# Fitting a nanobody to a site of strands, helices and acidic side chains

A binder at this site had to reconcile several kinds of chemistry. The target offered a strand whose backbone could accept a partner, nonpolar side chains lying between that strand and its helices, and a rim of aspartates and an arginine. Covering the greasy part meant approaching charged groups that would otherwise be surrounded by water.

The target was a halobacterial output domain-containing protein from Halomicrobium zhouii, possibly just one domain of it, and the binder was a nanobody of 120 residues. All structures and binding effects described here were model predictions, and experiments might show something different.

Target sequence: MLHTQPMERPVDRVLAAVAAAEETDLLSLQPPLGDVVDADALNALVSGSQDRAGADVTVQFTYRGHDVTVGPDGDVELQ

Starting nanobody: QVQLQESGGGLVQAGGSLRLSCAASGSTSRIYLMGWYRQAPGKQRELVAHSAKNGMLIYADSVKGRFTISRDNAKNTVYLQMNSLKPEDTAVYYCNAVERFSRDDEEDYWGQGTQVTVSS

Structure prediction before any mutation:
């Protein structure tokens, strides 16, 4: 297993989770996640949800055939 | 200019369901988020759900699993299916649309609001 720095951003956690589920290299994932979701918005919504939304939020989308859920603490679930 | 028209609010018993609709008209080509906020008396307005043009969905954690947002892009209409309603869901529900002109240039549009009241 590669030793990597802790995943800090929701976007990085999504990519890591999908790469792990598919047993492939993170950098080979296509299409880029930014083609499917607004990566800056995803990072900002999860990180700053209390200020803009007035509530904790969960974000859902489909990427590479996985149903991705990102919770208020940045935890990623795949289906 | 974007105009928003909500419908579907009302009075319902706890455990019941309601479906809200919001239709957007006018210059809608730059709308990237449509959805709902709510505000109860004495409380701050809070997000309920948004649907992005690209299919991303955003839910307040308090309504996840109970509320479902869907979007009909051909009609520029968003729907909020509210199931398993609780008295704490009582609020005025406002349709919201967010128009994006550039990454740092967004404009919000708001409906007039529709009352949802959940009795115990």
């Amino acid at each position: 297993m590669l030793h990597t720095q802790p995943m800090e951003r929701p976007v990085d956690r999504v990519l890591a989770a999908v790469a792990a589920a598919e047993e492939t290299d993170l950098l080979s994932l296509q299409p880029p996640l930014g083609d499917v979701v607004d990566a800056d918005a995803l990072n900002a919504l999860v990180s700053g949800s209390q200020d803009r939304a007035g509530a904790d939020v969960t974000v859902q989308f489909t990427y590479r055939g996985h149903d991705v859920t990102v919770g208020p603490d940045g935890d990623v679930e795949l289906q | 200019q974007v105009q928003l028209q909500e419908s579907g609010g009302g009075l319902v018993q706890a455990g019941g369901s309601l479906r809200l609709s919001c239709a957007a008209s006018g210059s809608t080509s730059r709308i990237y988020l449509m959805g709902w906020y709510r505000q109860a008396p004495g409380k701050q307005r809070e997000l309920v759900a948004h649907s992005a043009k690209n299919g991303m969905l955003i839910y307040a954690d308090s309504v996840k699993g109970r509320f479902t947002i869907s979007r009909d892009n051909a009609k520029n209409t968003v729907y909020l299916q509210m199931n398993s309603l609780k008295p704490e869901d009582t609020a005025v529900y406002y349709c919201n649309a967010v128009e994006r002109f550039s990454r740092d240039d967004e404009e919000d549009y708001w409906g007039q609001g529709t009352q949802v009241t959940v009795s115990s």

Residues are numbered sequentially along each chain, rather than by an antibody convention.

In the starting model, the nanobody's CDR2 region ran alongside the target strand. Binder residues Leu57, Tyr59 and Asp61 made backbone hydrogen bonds with target Gln60, Thr58 and Asp56, respectively, while binder Met56 and Ile58 covered nonpolar side chains. From CDR3, Arg100 formed a salt bridge with target Asp38, and Asp108 formed one with target Arg52.

## Design 1: Y32N and N54V

Tyr32, in the binder's CDR1, had no stable contact with the target. Asn54, in CDR2, formed a hydrogen bond with the backbone of target Val36.

Replacing both greatly improved predicted binding, and the two mutations were carried forward. Asn32 hydrogen-bonded to target Asp38, and Val54 rested against target Val36. Binder Phe101 also settled onto target Ala41 and Ala44. The gain came even though binder Arg100 lost its salt bridge and binder Asp61 moved near the like charge of target Asp56. A well-placed amide and extra nonpolar contact probably outweighed those costs, though neither mutation could be credited alone.

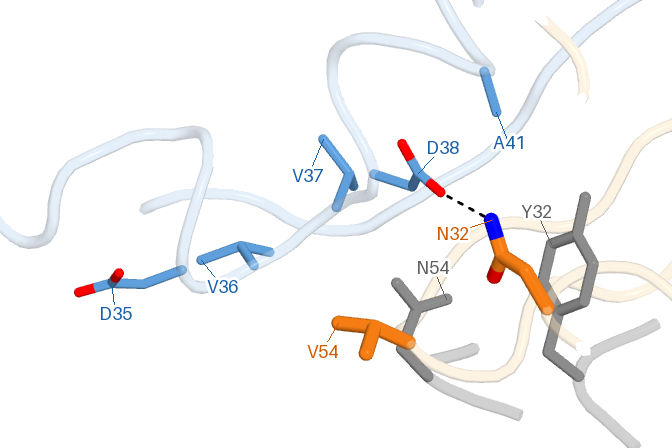
Y32N and N54V near target Val36, Val37, Asp38 and Ala41, with old side chains in gray, new ones in orange and target residues in blue. Here and below, any dashes link polar atoms that lie close in one sampled model; the discussion ignores those that don't recur across predictions.

## Design 2: L33I and L57R

Binder Leu33, in CDR1, grazed target Ala41 and Leu45. Binder Leu57 paired through its backbone with target Gln60.

This design underperformed the best design so far by a wide margin in silico. Arg57 preserved the backbone bond, but Ile33 had no consistent contact. Two other hydrogen bonds disappeared, from binder Asn32 to target Asp38 and from binder Leu47 to target Ala53. Isoleucine branches closer to the backbone than leucine and may have disturbed its neighbours, although the new arginine could also have contributed.

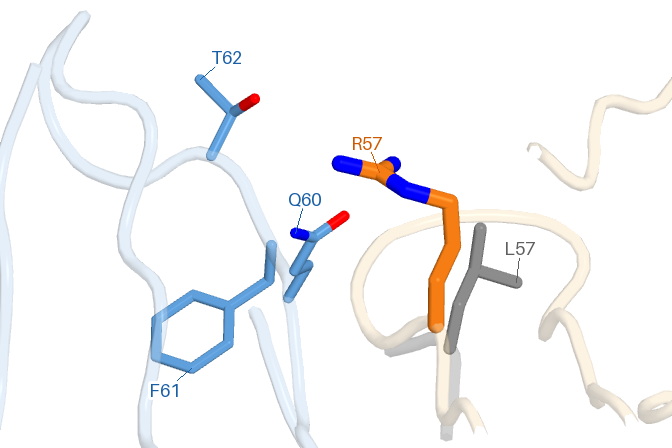
L57R beside target Gln60, Phe61 and Thr62.

## Design 3: N32F

This mutation put an aromatic ring back at binder position 32, where asparagine had been hydrogen-bonding to target Asp38.

The predicted effect was strongly negative. Phe32 only brushed Asp38, and binder Phe101 lost its contacts with target Ala41, Ala44 and Leu45. The salt bridge from binder Arg100 returned without rescuing the design. Phenylalanine cannot donate a hydrogen bond to a carboxylate, and its bulk may have displaced CDR3. Both designs with a ring here, tyrosine or phenylalanine, had that salt bridge and lacked Phe101's contacts with the two alanines.

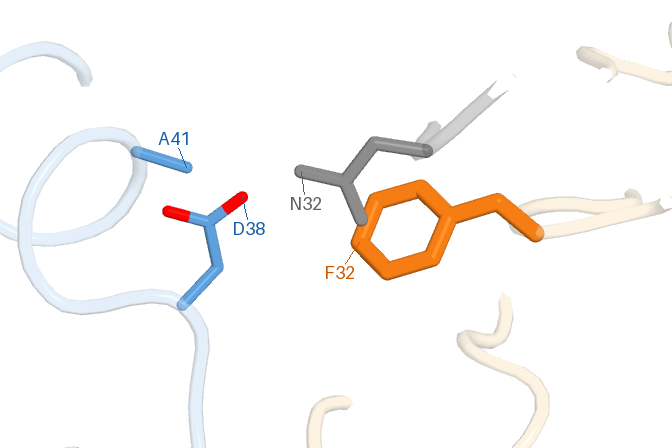
N32F with target Asp38 and Ala41.

## Design 4: A52G and G55D

Both mutations lay in CDR2. Binder Ala52 made no lasting contact, and binder Gly55 sat at the fringe of target Val36, Gln60 and Phe61.

The pair was predicted to be advantageous and became part of the best design so far. Asp55 leaned on target Phe61 and hydrogen-bonded to both the backbone and side chain of target Thr62. Binder Leu47 gained contacts with target Leu45 and Val57, and binder Met56 with target Asp38. The new polar bonds plausibly secured this end of the strand pairing. Gly52 made no stable contact, so any contribution from it was probably indirect.

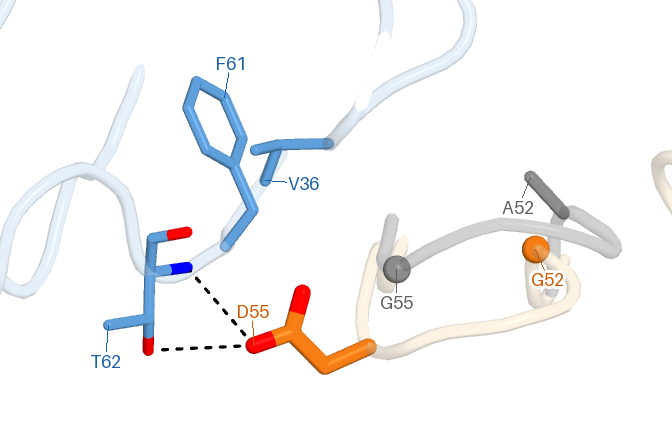
A52G and G55D near target Val36, Phe61 and Thr62.

## Design 5: Y59F and D105E

Binder Tyr59 shared a backbone hydrogen bond with target Thr58, and Asp105, in CDR3, made glancing contact with target Arg52. One mutation removed a hydroxyl, and the other lengthened an acidic side chain.

Predicted binding was sharply reduced. Phe59 kept the backbone bond, while Glu105 lost touch with the target. Contacts also vanished between binder Leu47 and target Leu45, binder Asp55 and target Phe61, and binder Phe101 and target Asp40. These scattered losses suggested a looser fit, but did not explain why such conservative mutations cost so much, or which was responsible.

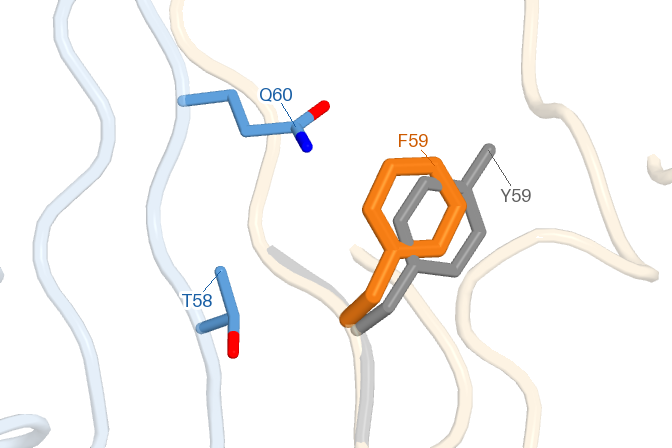
Y59F alongside target Thr58 and Gln60.

## Design 6: D55S

Binder Asp55 touched target Phe61 and bonded to both the backbone and side chain of target Thr62. Serine offered a smaller, neutral alternative.

The design outperformed the best design so far in silico, and Ser55 was kept. Of those contacts, only the hydrogen bond to the Thr62 backbone remained, and the binder's framework residues Glu46 and Leu47 lost some contacts too. The contacts alone therefore did not account for the gain. One possibility was that serine supplied the useful bond without the cost of stripping water from a carboxylate next to an acidic target.

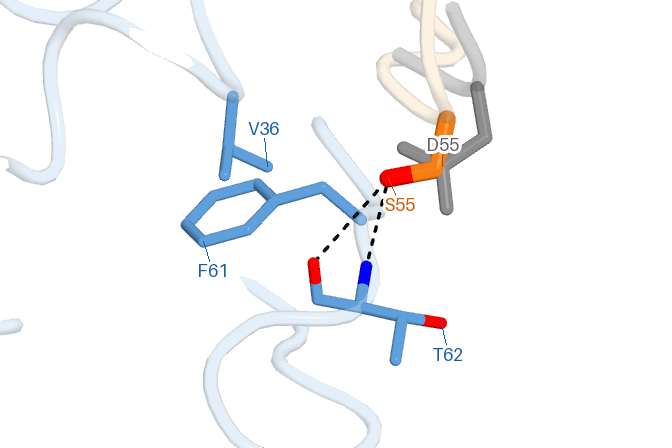
D55S near target Val36, Phe61 and Thr62.

## Design 7: R103E and D104P

In the binder's CDR3, Arg103 lay against target Gln50, and the backbone of Asp104 hydrogen-bonded to target Arg52.

The two mutations were predicted to be tolerated, but with no advantage they were not kept. Glu103 skimmed Gln50 and Arg52, and Pro104 skimmed Arg52. Binder Asp108 lost its salt bridge, while binder Gln44 gained a hydrogen bond to target Asp51. This exposed edge seemed able to trade one polar contact for another.

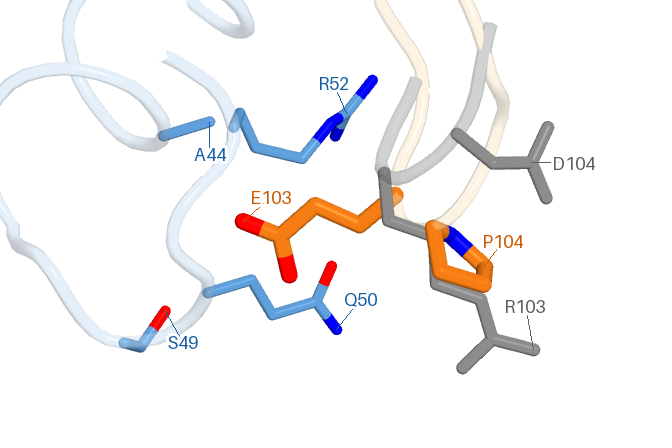
R103E and D104P with target Ser49, Gln50 and Arg52.

## Design 8: L33I and L57F

By this point, binder Leu33 rested on target Asp38. Binder Leu57 still made its backbone bond with target Gln60.

The combination was predicted to be highly damaging. Phe57 maintained the strand pairing, but Ile33 again had no dependable contact. Binder Ser55 lost its bond to target Thr62, Met56 left target Leu42, and Phe101 left target Asp40. Sharing L33I with design 2 made that mutation a suspect, although both designs had also replaced Leu57.

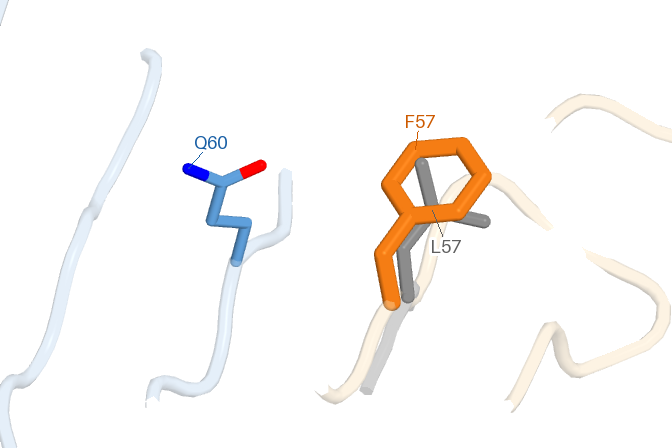
L57F next to target Gln60.

## Design 9: M56N

Binder Met56 reached from CDR2 in among target Val37, Asp38, Leu42 and Val59. Asparagine was shorter and much more polar.

This single mutation had a large negative predicted effect. The model could no longer place the nanobody with confidence, so no new contacts could be trusted. Methionine's flexible, nonpolar chain probably filled a mostly hydrophobic hollow, where an amide would leave empty space and find few hydrogen-bonding partners.

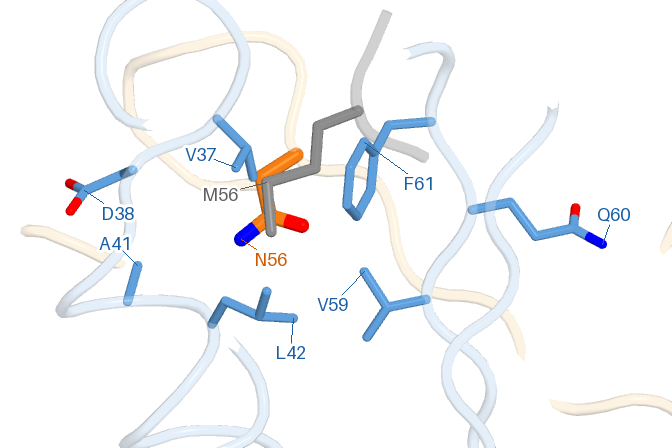
M56N with target Val37, Asp38, Leu42 and Val59.

## Design 10: S55R and F101L

Binder Ser55 bonded to the backbone of target Thr62. The ring of binder Phe101 spread across target Asp40, Ala41, Ala44, Leu45 and Arg52.

With both replaced, predicted binding was much reduced. Arg55 made only slight contact with target Gln60 and Phe61, and Leu101 made none reliably. Binder Met56 also slipped away from target Asp38 and Leu42, and binder Asp104 lost its bond to target Arg52. Leucine probably lacked the ring's reach and flat face, while arginine may have been too long to replace serine. Their separate costs were unknown.

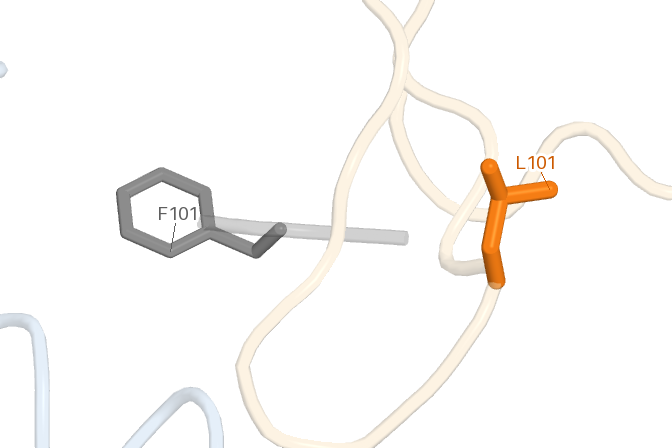
F101L, with the old binder overlaid on the new pose and no target residue near enough to be drawn.

## Design 11: V54F and V98W

Binder Val54 sat against target Val36, and Val98, in CDR3, just reached target Arg52. Both became large aromatic residues.

Predicted binding was essentially unchanged, and the valines stayed. Trp98 hydrogen-bonded to target Asp38, as did the backbone of binder Phe101. However, Phe54 only grazed target Asp35 and Val36, and binder Ile58 lost contact with target Leu45. The added bonds may have been offset by poorer nonpolar packing.

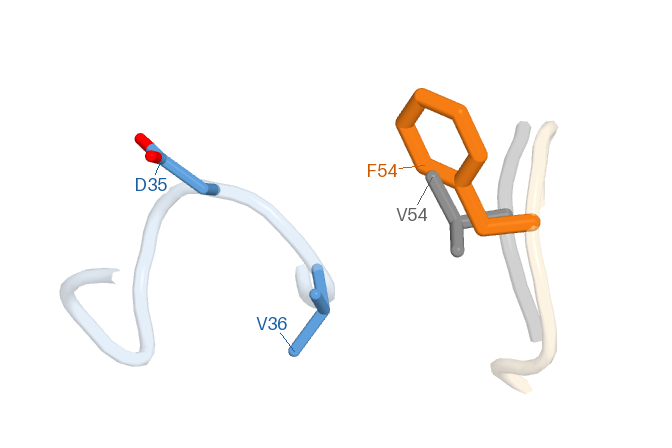
V54F beside target Asp35 and Val36.

## Design 12: S55E

Binder Ser55, with its hydrogen bond to the backbone of target Thr62, was exchanged for a longer, acidic residue.

The result underperformed in silico. Glu55 lost that bond and merely brushed target Gln60 and Phe61. Binder Met56 traded target Val37 for Ala41, and binder Phe101 lost target Asp40. Length seemed to matter here as well as charge, since the short serine and aspartate both bonded to Thr62, whereas glutamate and arginine did not.

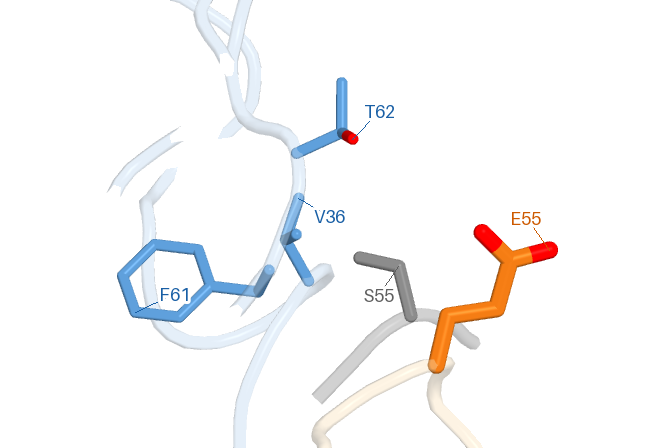
S55E near target Val36, Phe61 and Thr62.

## Design 13: L33T

Binder Leu33, which lay against target Asp38, was mutated on its own to threonine.

The predicted effect was negative and large. Thr33 had no persistent contact, and the nanobody shifted on the target. In its framework, Leu47 lost both its backbone bond and its packing with target Ala53, and Glu46 left target Gly54. Contacts gained with target Gln60 and Pro72 did not compensate. Leu33 apparently helped seat the whole binder, a role that threonine, branched near the backbone like isoleucine, may have been poorly shaped to fill.

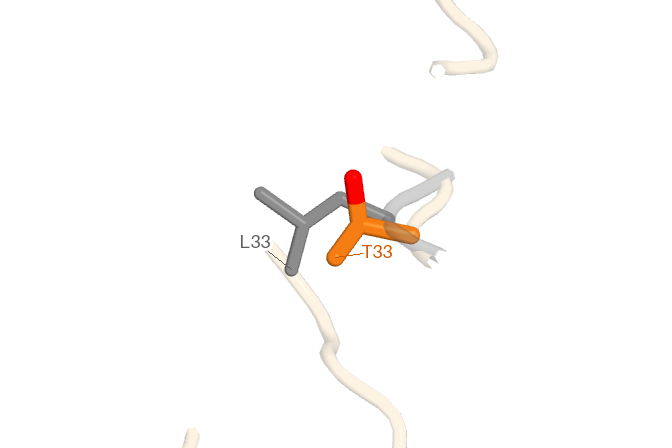
L33T, with the old binder superimposed on the new pose and no target residue within drawing range.

## Design 14: L33I and D104G

These mutations replaced binder Leu33, in contact with target Asp38, and binder Asp104, whose backbone bonded to target Arg52.

The design fell far short of the best design so far in silico. Neither new residue held a contact, and binder Met56 came away from target Asp38 and Leu42. Position 104 had accepted proline in design 7, whereas every design with Ile33 had fared badly. That pointed toward L33I as the likelier cause, though it was never tested alone.

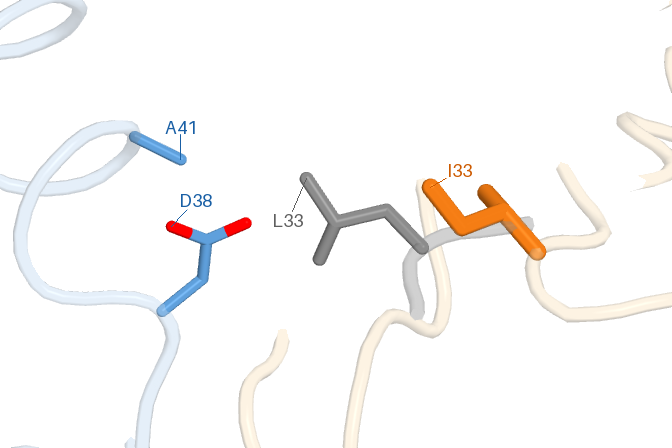
L33I with target Asp38 and Ala41.

## Design 15: F101L and D105L

Two CDR3 residues became leucine: Phe101, which covered target Asp40, Ala41, Ala44, Leu45 and Arg52, and Asp105, at the margin of target Arg52.

The pair was predicted to be damaging. Neither leucine engaged the target steadily, and binder Asp104 lost its bond to Arg52. Binder Arg100 regained its salt bridge with target Asp38, and the framework picked up contacts with target Ala53 and Leu45. As in designs 1 and 3, that salt bridge seemed a poor substitute for the ring's packing, although D105L may have shared the blame.

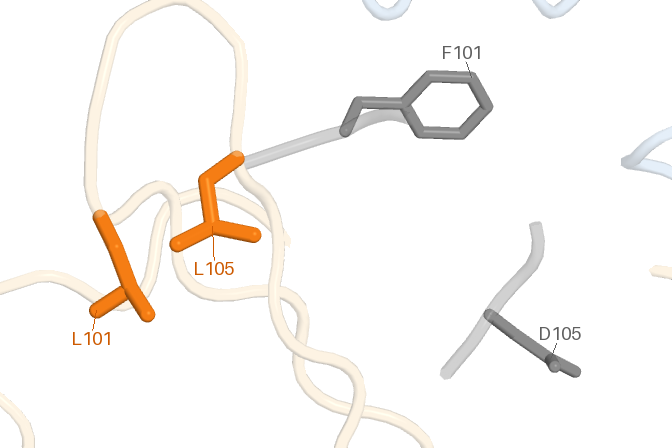
F101L and D105L, with the old binder laid over the new pose and no target residue close enough to show.

## Design 16: R103S

Binder Arg103 lay against target Gln50, and this mutation removed its charge and most of its length.

Predicted binding was about the same, so the arginine remained. Ser103 still touched Gln50. Together with design 7, this suggested that the position needed neither a long side chain nor a positive charge.

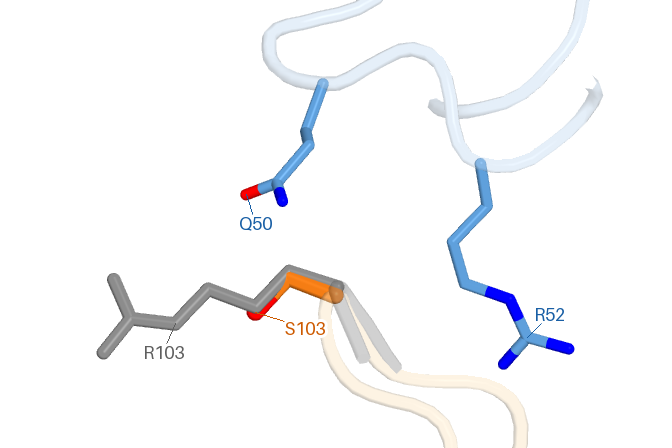
R103S near target Gln50 and Arg52.

## The best design and what this target wants

The best design overall was design 6, which differed from the start by Y32N, A52G, N54V and G55S. Its predicted binding was greatly improved over the starting nanobody's, and its interface was modelled with confidence.

Final nanobody: QVQLQESGGGLVQAGGSLRLSCAASGSTSRINLMGWYRQAPGKQRELVAHSGKVSMLIYADSVKGRFTISRDNAKNTVYLQMNSLKPEDTAVYYCNAVERFSRDDEEDYWGQGTQVTVSS

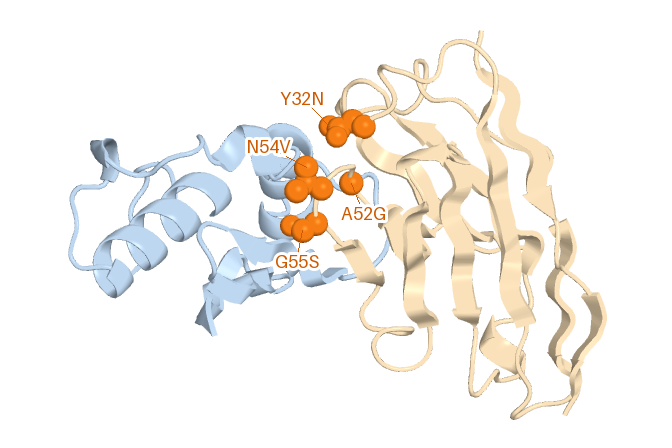
The whole final complex, with the target in pale blue, the binder in pale orange and side chains that differ from the start as orange spheres.

The predictions favored a binder that paired its backbone with the target strand through positions 57, 59 and 61 and filled the neighbouring surface with nonpolar side chains. Binder Met56 reached target Val37, Leu42 and Val59, binder Ile58 covered target Leu45, Val57 and Val59, and binder Phe101 lay across the helix around target Ala41 and Ala44. The case for a long, nonpolar residue at 56 was direct, while the case for a ring at 101 rested on paired mutations.

Around that core, the predictions favored leucine at binder position 33, a short, neutral hydrogen-bonding residue at 55, and asparagine over an aromatic ring at 32, although Asn32's bond to target Asp38 was not among the final model's contacts. Val54 and Gly52 arrived in favorable pairs, leaving their individual value uncertain. Binder positions 103 and 104, at the polar rim, appeared more forgiving.

The predictions argued against a short, polar residue at 56, threonine and probably isoleucine at 33, and long, charged side chains at 55. Designs that replaced Leu57 or Tyr59 also fared poorly despite keeping their backbone bonds, though always with a second mutation. Above all, the models favored preserving the nonpolar fit over recovering a salt bridge with target Asp38.